Shaping a nanobody to fit NrdH-redoxin

Oily side chains, charged groups and backbone amides lie close together on the surface of bacterial NrdH-redoxin. A binder must cover such mixed chemistry without stranding polar groups away from water. The structures and binding outcomes described here were all computed, not measured.

The target sequence was: MYMQIKIYSTPMCPYCHMLKDYLKGKGIQFEDINVATDEAAAEEMVKKSGQMGVPVSIIAKDDSTEEVIVGFDKARLNQILGIN

The starting nanobody, numbered sequentially rather than by an antibody scheme, was: DVQLVESGGGLVNPGGSLRLSCAASGRTFSTRIMGWFRQAPGKEREFVVAINRRGITLDAVSLEGRFTISRDNAKNTVYLQINSLRPEDTAVYYCASQPWGYSYRTYDPDEWDYWGQGTLVTVSS

Predicted starting complex, target first:
């Protein structure tokens, strides 16, 4: 079972660093998208999440569904990604 | 430090329009997310609309597109155009500022660090 994870972040964002460190510590791979320098990605983030702030996680599952997580929501990340 | 001063509030008839202004002072206006909230008597502060530094906007879906935000970075000013006013739009309208890249819950007033004093909009019933 494979999930494709995109993390919309900025370099100055403490919660973004906490989120990325958490996922790295669990051995989970993700695409890190810097929205401070990528306006198209920032627009996509707003459209998909209904939020203008970071971090935003978009988790694409094998069944073509997507989960959108706003902020560093560890409980929801654990539930969706199967982390104990 | 950022100071925000709203103006343009007043009494309007239902179906009318109003334009609110928010003058910002401080060096960081052009890099911040700017937005509008409102608070009706006895209710919690409610998100209305926001705009980022590049002009991308987000509005509350329940307001049906009647509220349009714009910004003029050269004048350090944010505007709120309110159309098709209804009595339930009666509220104090607040201009607010959110740091770019720090906050992640746009709808949550606790994520906004600078606030104006508010301007009252009254829609006659």
């Amino acid at each position: 079972m494979y999930m494709q994870i995109k993390i919309y972040s900025t370099p100055m964002c403490p919660y973004c660093h906490m989120l990325k460190d958490y996922l790295k510590g669990k051995g989970i791979q993700f695409e890190d998208i810097n929205v401070a320098t990528d306006e198209a990605a920032a627009e996509e983030m707003v459209k998909k999440s209904g939020q203008m702030g970071v971090p935003v996680s978009i988790i694409a599952k094998d069944d073509s569904t997507e989960e959108v997580i706003v902020g560093f929501d560890k409980a929801r990340l654990n539930q969706i990604l199967g982390i104990n | 430090d950022v100071q925000l001063v709203e103006s343009g509030g007043g009494l309007v008839n239902p179906g009318g329009s109003l334009r609110l202004s928010c003058a910002a002072s401080g060096r960081t206006f052009s890099t911040r997310i700017m937005g509008w909230f409102r608070q009706a008597p006895g209710k919690e502060r409610e998100f209305v609309v926001a705009i980022n530094r590049r002009g991308i906007t987000l509005d509350a879906v329940s307001l049906e597109g009647r509220f349009t935000i714009s910004r003029d970075n050269a004048k350090n000013t944010v505007y709120l155009q309110i159309n098709s006013l209804r009595p339930e739009d009666t509220a104090v309208y607040y201009c607010a500022s959110q740091p770019w890249g720090y906050s992640y819950r746009t709808y949550d007033p606790d994520e906004w660090d600078y606030w104006g004093q508010g301007t009252l909009v009254t829609v006659s019933s």

Each candidate was made from the best design so far, the incumbent, and compared with it.

The first candidate carried R105P in CDR3. The starting nanobody had no reliable modelled position on the target, so Arg105 had no known partners. The mutation was predicted to hurt binding. The candidate also lacked a dependable pose, leaving no contacts to explain the result.

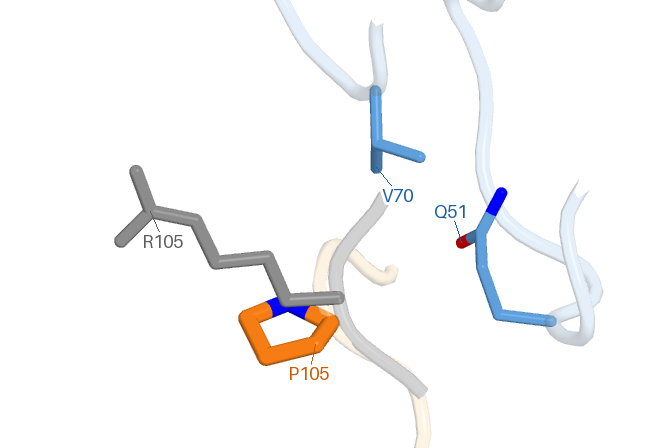
R105P near target Gln51 and Val70, with the old side chain gray, the new one orange and target residues blue. Throughout, dashed lines are the polar contacts of just the one model drawn; a bond that most other predictions lack is treated as absent in the text.

W100F replaced Trp100 in CDR3, whose partners were likewise unknown. The binder was expected to bind more tightly, and this candidate became the incumbent. A defined complex emerged, with Phe100 against target Thr10 and Ala36. The smaller ring probably fitted where the indole could not.

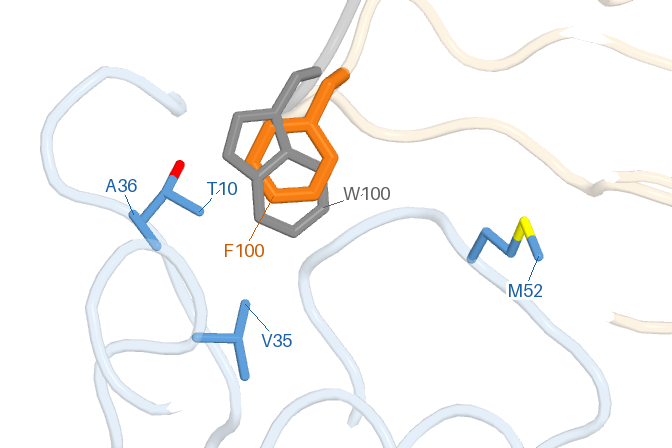
W100F with target Thr10, Val35, Ala36 and Met52.

G101D altered a CDR3 glycine whose backbone hydrogen-bonded to target Thr10. The modelled complex was less stable. Asp101 met target Cys13, but the hydrogen bond disappeared, as did packing on target Met12, Ala36 and Gly50. The loop may have needed glycine's compactness to approach closely.

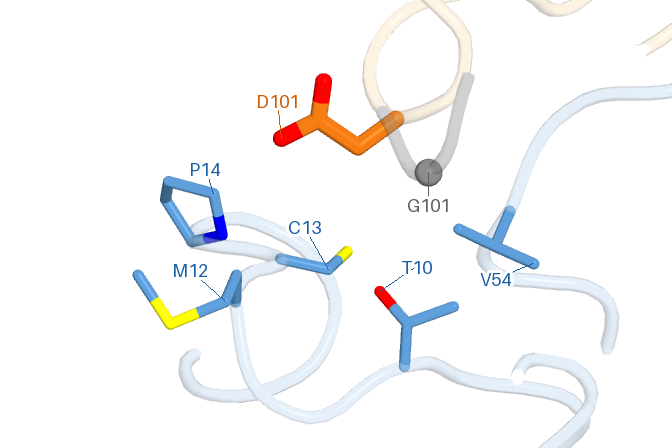
G101D with target Thr10, Met12 and Cys13.

I33D changed a CDR1 residue that rested on target Met52. Predicted binding suffered greatly, and no trustworthy pose remained. Burying a carboxylate against a nonpolar methionine was probably too costly.

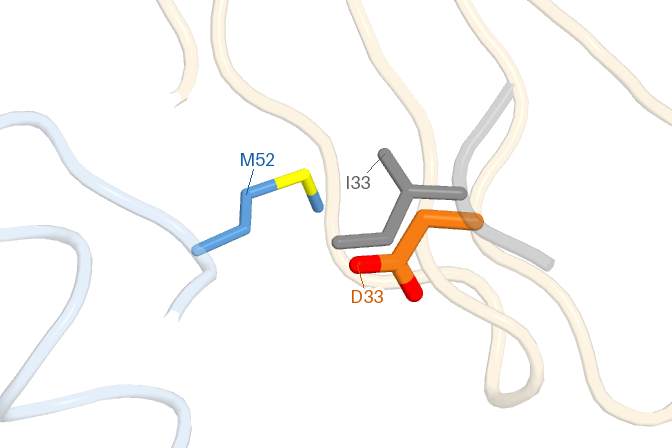
I33D beside target Met52.

N52Y+L58T changed CDR2, where Asn52 had touched target Met52 and Leu58 had covered target Val46 and Gly50. The binder was expected to bind far more tightly, and both mutations were kept. Tyr52 stayed on the methionine, while Thr58 joined it there and hydrogen-bonded to the Gly50 backbone.

Elsewhere, binder Tyr104 formed a backbone hydrogen bond with target Val54, and Phe100 left target Ala36 and reached Met45. Binder Arg53 took over contact with target Glu39 from Arg54, which lost its salt bridge. Better enclosure of the methionine and the new hydrogen bonds plausibly helped, but neither mutation could be credited alone.

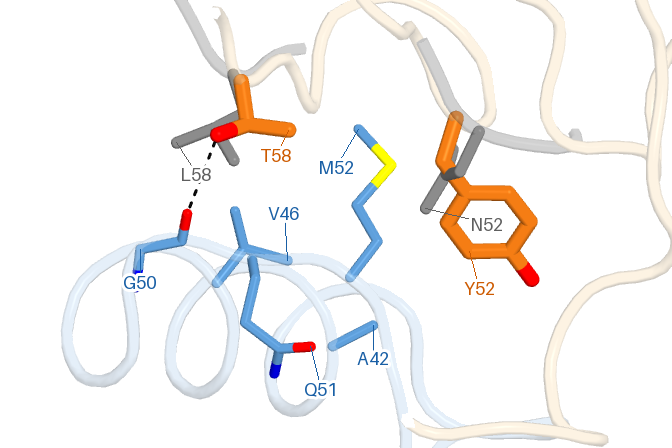
N52Y+L58T with target Val46, Gly50 and Met52.

In Y52W+F100M, the replaced tyrosine had lain on target Met52 and the phenylalanine on target Val35 and Met45. The predicted complex was much less stable. Trp52 spread onto target Ala42, Met45 and Val46, while Met100 reached only Ala36, and other residues lost target Met12, Glu39 and Ala42. The indole may have crowded its neighbours, or methionine may have replaced the ring poorly.

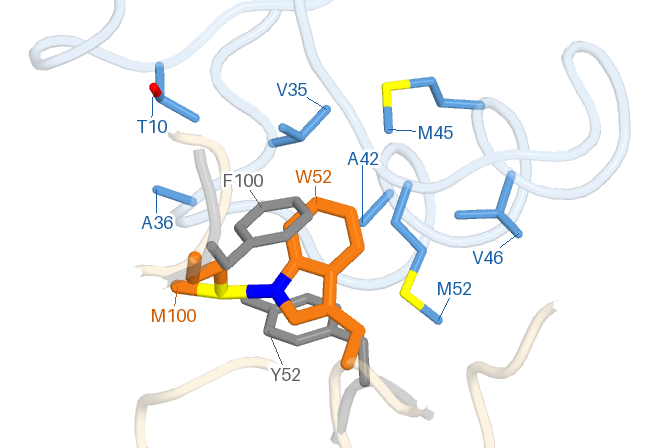
Y52W+F100M with target Ala36, Ala42, Met45, Val46 and Met52.

F100L alone changed the ring lying on target Val35 and Met45. Computed binding deteriorated sharply, and the pose became uncertain. Since leucine is also hydrophobic, the site seemed to need phenylalanine's size and flat shape.

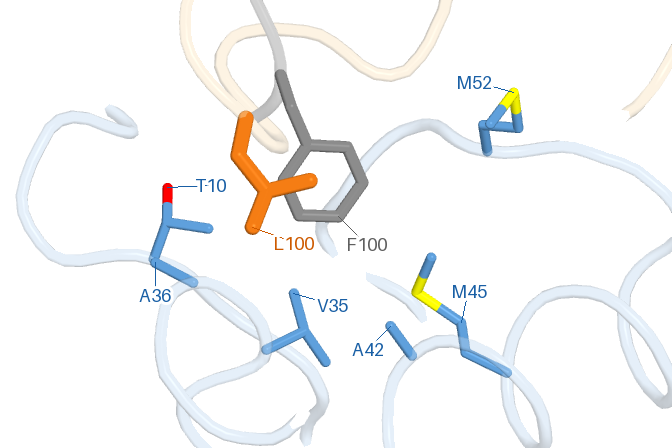
F100L with target Val35 and Met45.

R54Y+G101L replaced CDR2 Arg54, which grazed target Glu39, and Gly101, the backbone partner of target Thr10. The binder was expected to bind far less tightly and could not be placed reliably. Given the G101D result, bulk at position 101 was a reasonable suspect, though R54Y may have contributed.

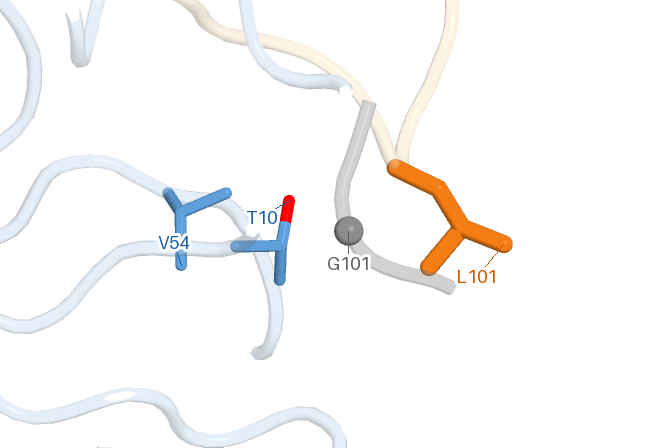
G101L with target Thr10 and Val54.

A50L+I56E changed CDR2 Ala50, which touched target Met52, and Ile56, which lay along a target helix at Ala42, Glu43 and Val46. The modelled complex was far less stable, with no dependable pose. Leucine may have crowded the methionine, or the new glutamate may have been repelled by the acidic helix.

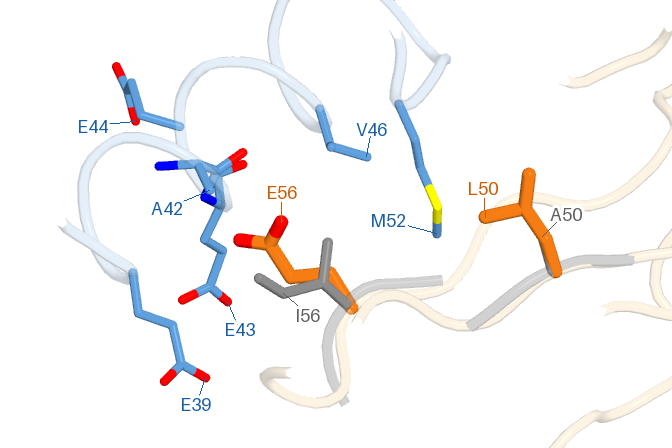
A50L+I56E laid onto the incumbent's pose, with target Ala42, Glu43, Val46 and Met52.

Y107K replaced a CDR3 tyrosine that only brushed target Gly50 and Gln51. It helped predicted binding, and the candidate became the incumbent. Lys107 hydrogen-bonded to the Gly50 backbone, and binder Tyr52 gained contact with target Ala42. A flexible amine-tipped chain probably reached a carbonyl that the rigid ring could not.

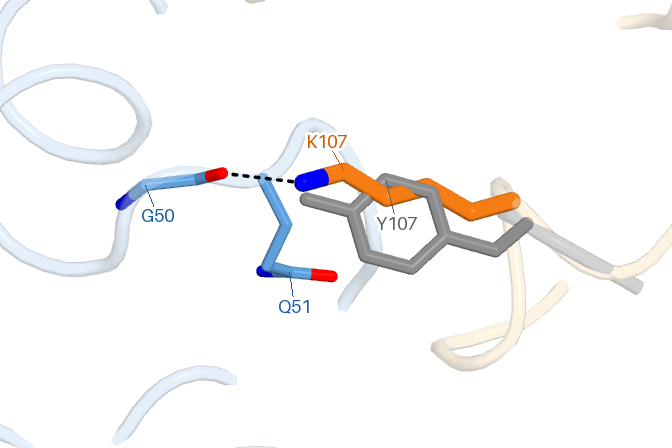
Y107K with target Gly50 and Gln51.

T57L changed a CDR2 residue in slight contact with target Val46 and Met52. The binder was expected to bind much less tightly. Leu57 made the same marginal contacts, but Thr58 lost its hydrogen bond and Tyr52 left target Ala42. The damage appeared indirect, perhaps through a change in loop shape.

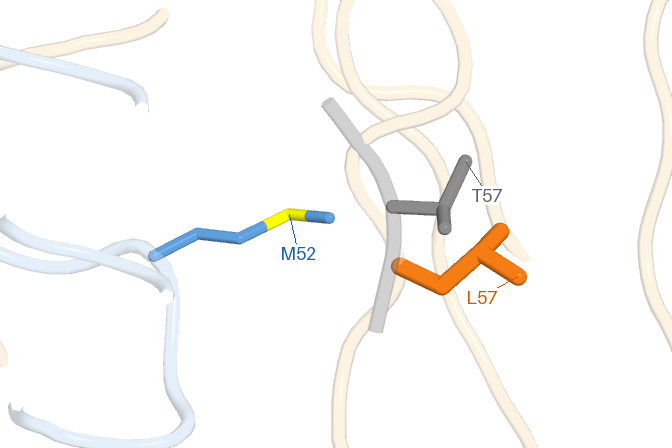
T57L near target Met52.

S103A+Y104G altered CDR3 residues whose backbones both hydrogen-bonded to target Val54; Tyr104 also covered target Tyr15, Val70 and Gly71. The computed complex was much less stable. Ala103 touched Tyr15 and Gly104 skimmed target Gln51 and Gly53, but neither held Val54. New polar contacts through binder Arg53 and Thr106 did not compensate. Losing the ring and loosening the backbone were likely causes, though the mutations were not separated.

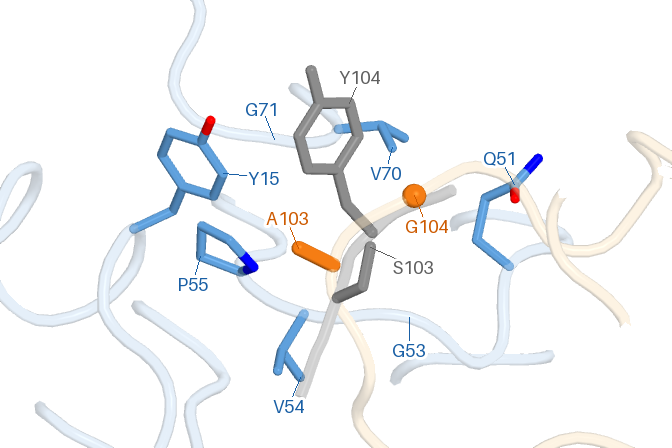
S103A+Y104G with target Tyr15, Val54, Val70 and Gly71.

F100Q put an amide in place of the ring on target Val35 and Met45. Predicted binding fell steeply, and no reliable pose was found. Glutamine offered neither the shape nor the nonpolar surface that this patch seemed to favor.

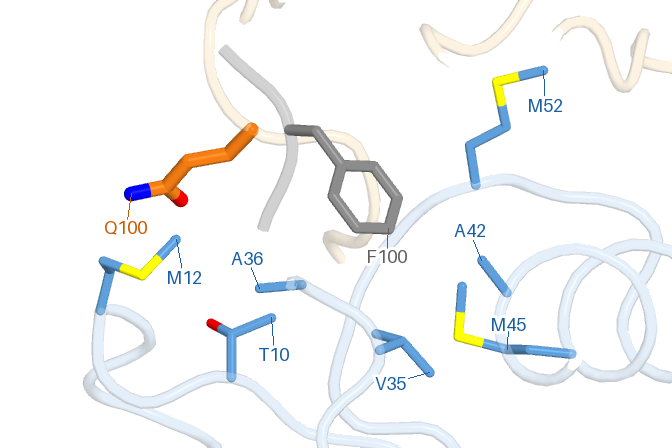
F100Q laid onto the incumbent's pose, with target Val35 and Met45.

I33H revisited the CDR1 isoleucine on target Met52. The binder was expected to bind far less tightly. His33 still touched the methionine and Tyr104 gained target Pro55, but Thr58 lost its hydrogen bond, and packing on target Glu39 and Met45 vanished. As with aspartate, a more polar replacement apparently suited this spot poorly.

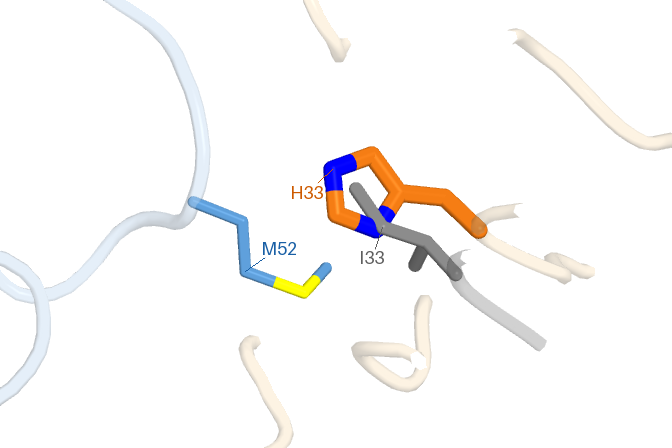
I33H beside target Met52.

S103E changed a serine whose backbone paired with target Val54. The modelled complex was less stable. Glu103 lay against target Tyr15, which Tyr104 no longer touched, and Tyr102 picked up the Val54 pairing. Arg53 gained a salt bridge to target Glu39, but packing on Ala42 and Met45 was reduced. The longer side chain seemingly shifted the loop out of register.

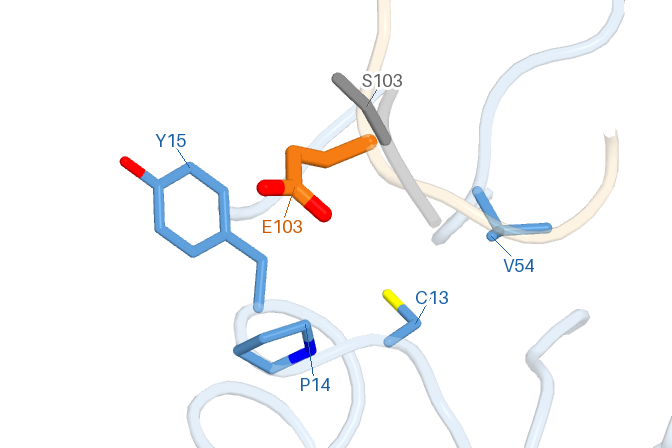
S103E with target Tyr15 and Val54.

Y52R+T106S replaced Tyr52, which covered target Ala42 and Met52, and CDR3 Thr106, which rested on target Gly53. Binding was predicted to weaken greatly, and the pose was no longer credible. A charge in nonpolar surroundings was a plausible cause, although the loss of threonine's methyl group could also have mattered.

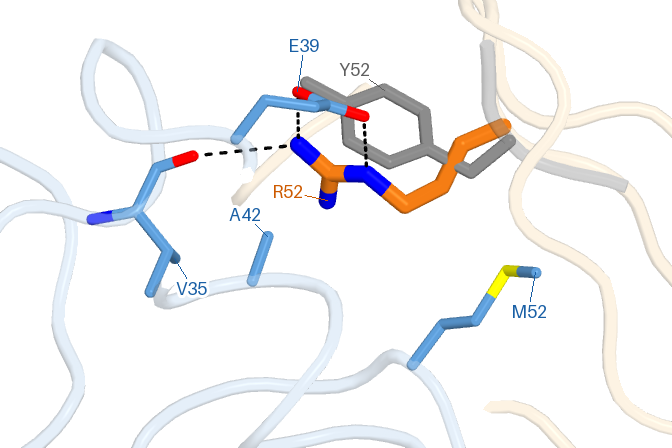
Y52R with target Ala42 and Met52.

I51G removed the side chain of a CDR2 residue at the fringe of target Met52. The binder was expected to bind about as tightly, and the incumbent stayed. Gly51 kept the faint contact, though Tyr52 slipped off target Ala42. The isoleucine probably contributed little directly to the interface.

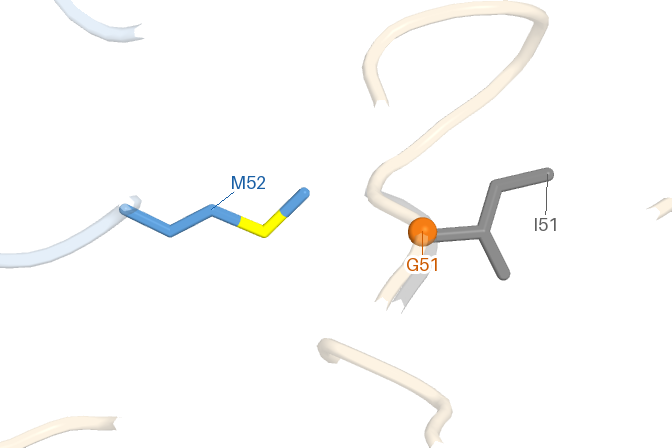
I51G near target Met52.

A50I+Y52M changed Ala50 and Tyr52, both on target Met52, with the tyrosine also reaching target Ala42. The predicted complex was far less stable. Both replacements touched the target methionine, but the binder lost packing on target Ala42 and Met45. Keeping the residues hydrophobic was not enough; extra bulk at position 50 or the missing ring may have spoiled the fit.

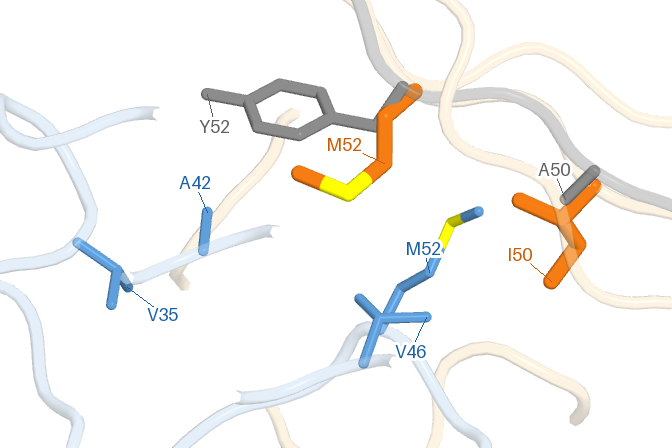
A50I+Y52M with target Ala42, Val46 and Met52.

The best design carried N52Y+L58T+W100F+Y107K. It had a confidently modelled interface and was predicted to bind far better than the starting nanobody.

Its sequence was: DVQLVESGGGLVNPGGSLRLSCAASGRTFSTRIMGWFRQAPGKEREFVVAIYRRGITTDAVSLEGRFTISRDNAKNTVYLQINSLRPEDTAVYYCASQPFGYSYRTKDPDEWDYWGQGTLVTVSS

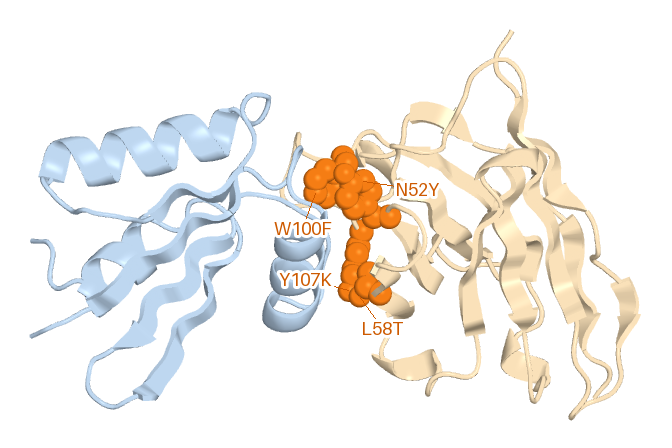
The whole complex, with the target pale blue, the binder pale orange and side chains differing from the start as orange spheres.

The predictions favored a close-fitting enclosure for target Met52, built from binder Ile33, Ala50, Tyr52 and Thr58. Phenylalanine was the preferred residue at binder position 100, against target Val35 and Met45, while nonpolar Ile56 covered the helix at target Ala42 and Val46. Hydrogen-bond donors at binder positions 58 and 107, threonine and lysine, engaged the target Gly50 backbone. In CDR3, small Gly101 and Ser103 allowed backbone bonds to target Thr10 and Val54, and Tyr104 added both backbone pairing and a ring over target Tyr15, Val70 and Gly71.

The predictions disfavored polar replacements for binder Ile33, any tested departure from Phe100, acidic side chains at positions 101 and 103, and leucine at position 57. Enlarging Ala50 or replacing Tyr52, Ile56 or Tyr104 also fared badly, though only in paired mutations. Gaining a salt bridge to target Glu39 never made up for disturbed packing and backbone pairing.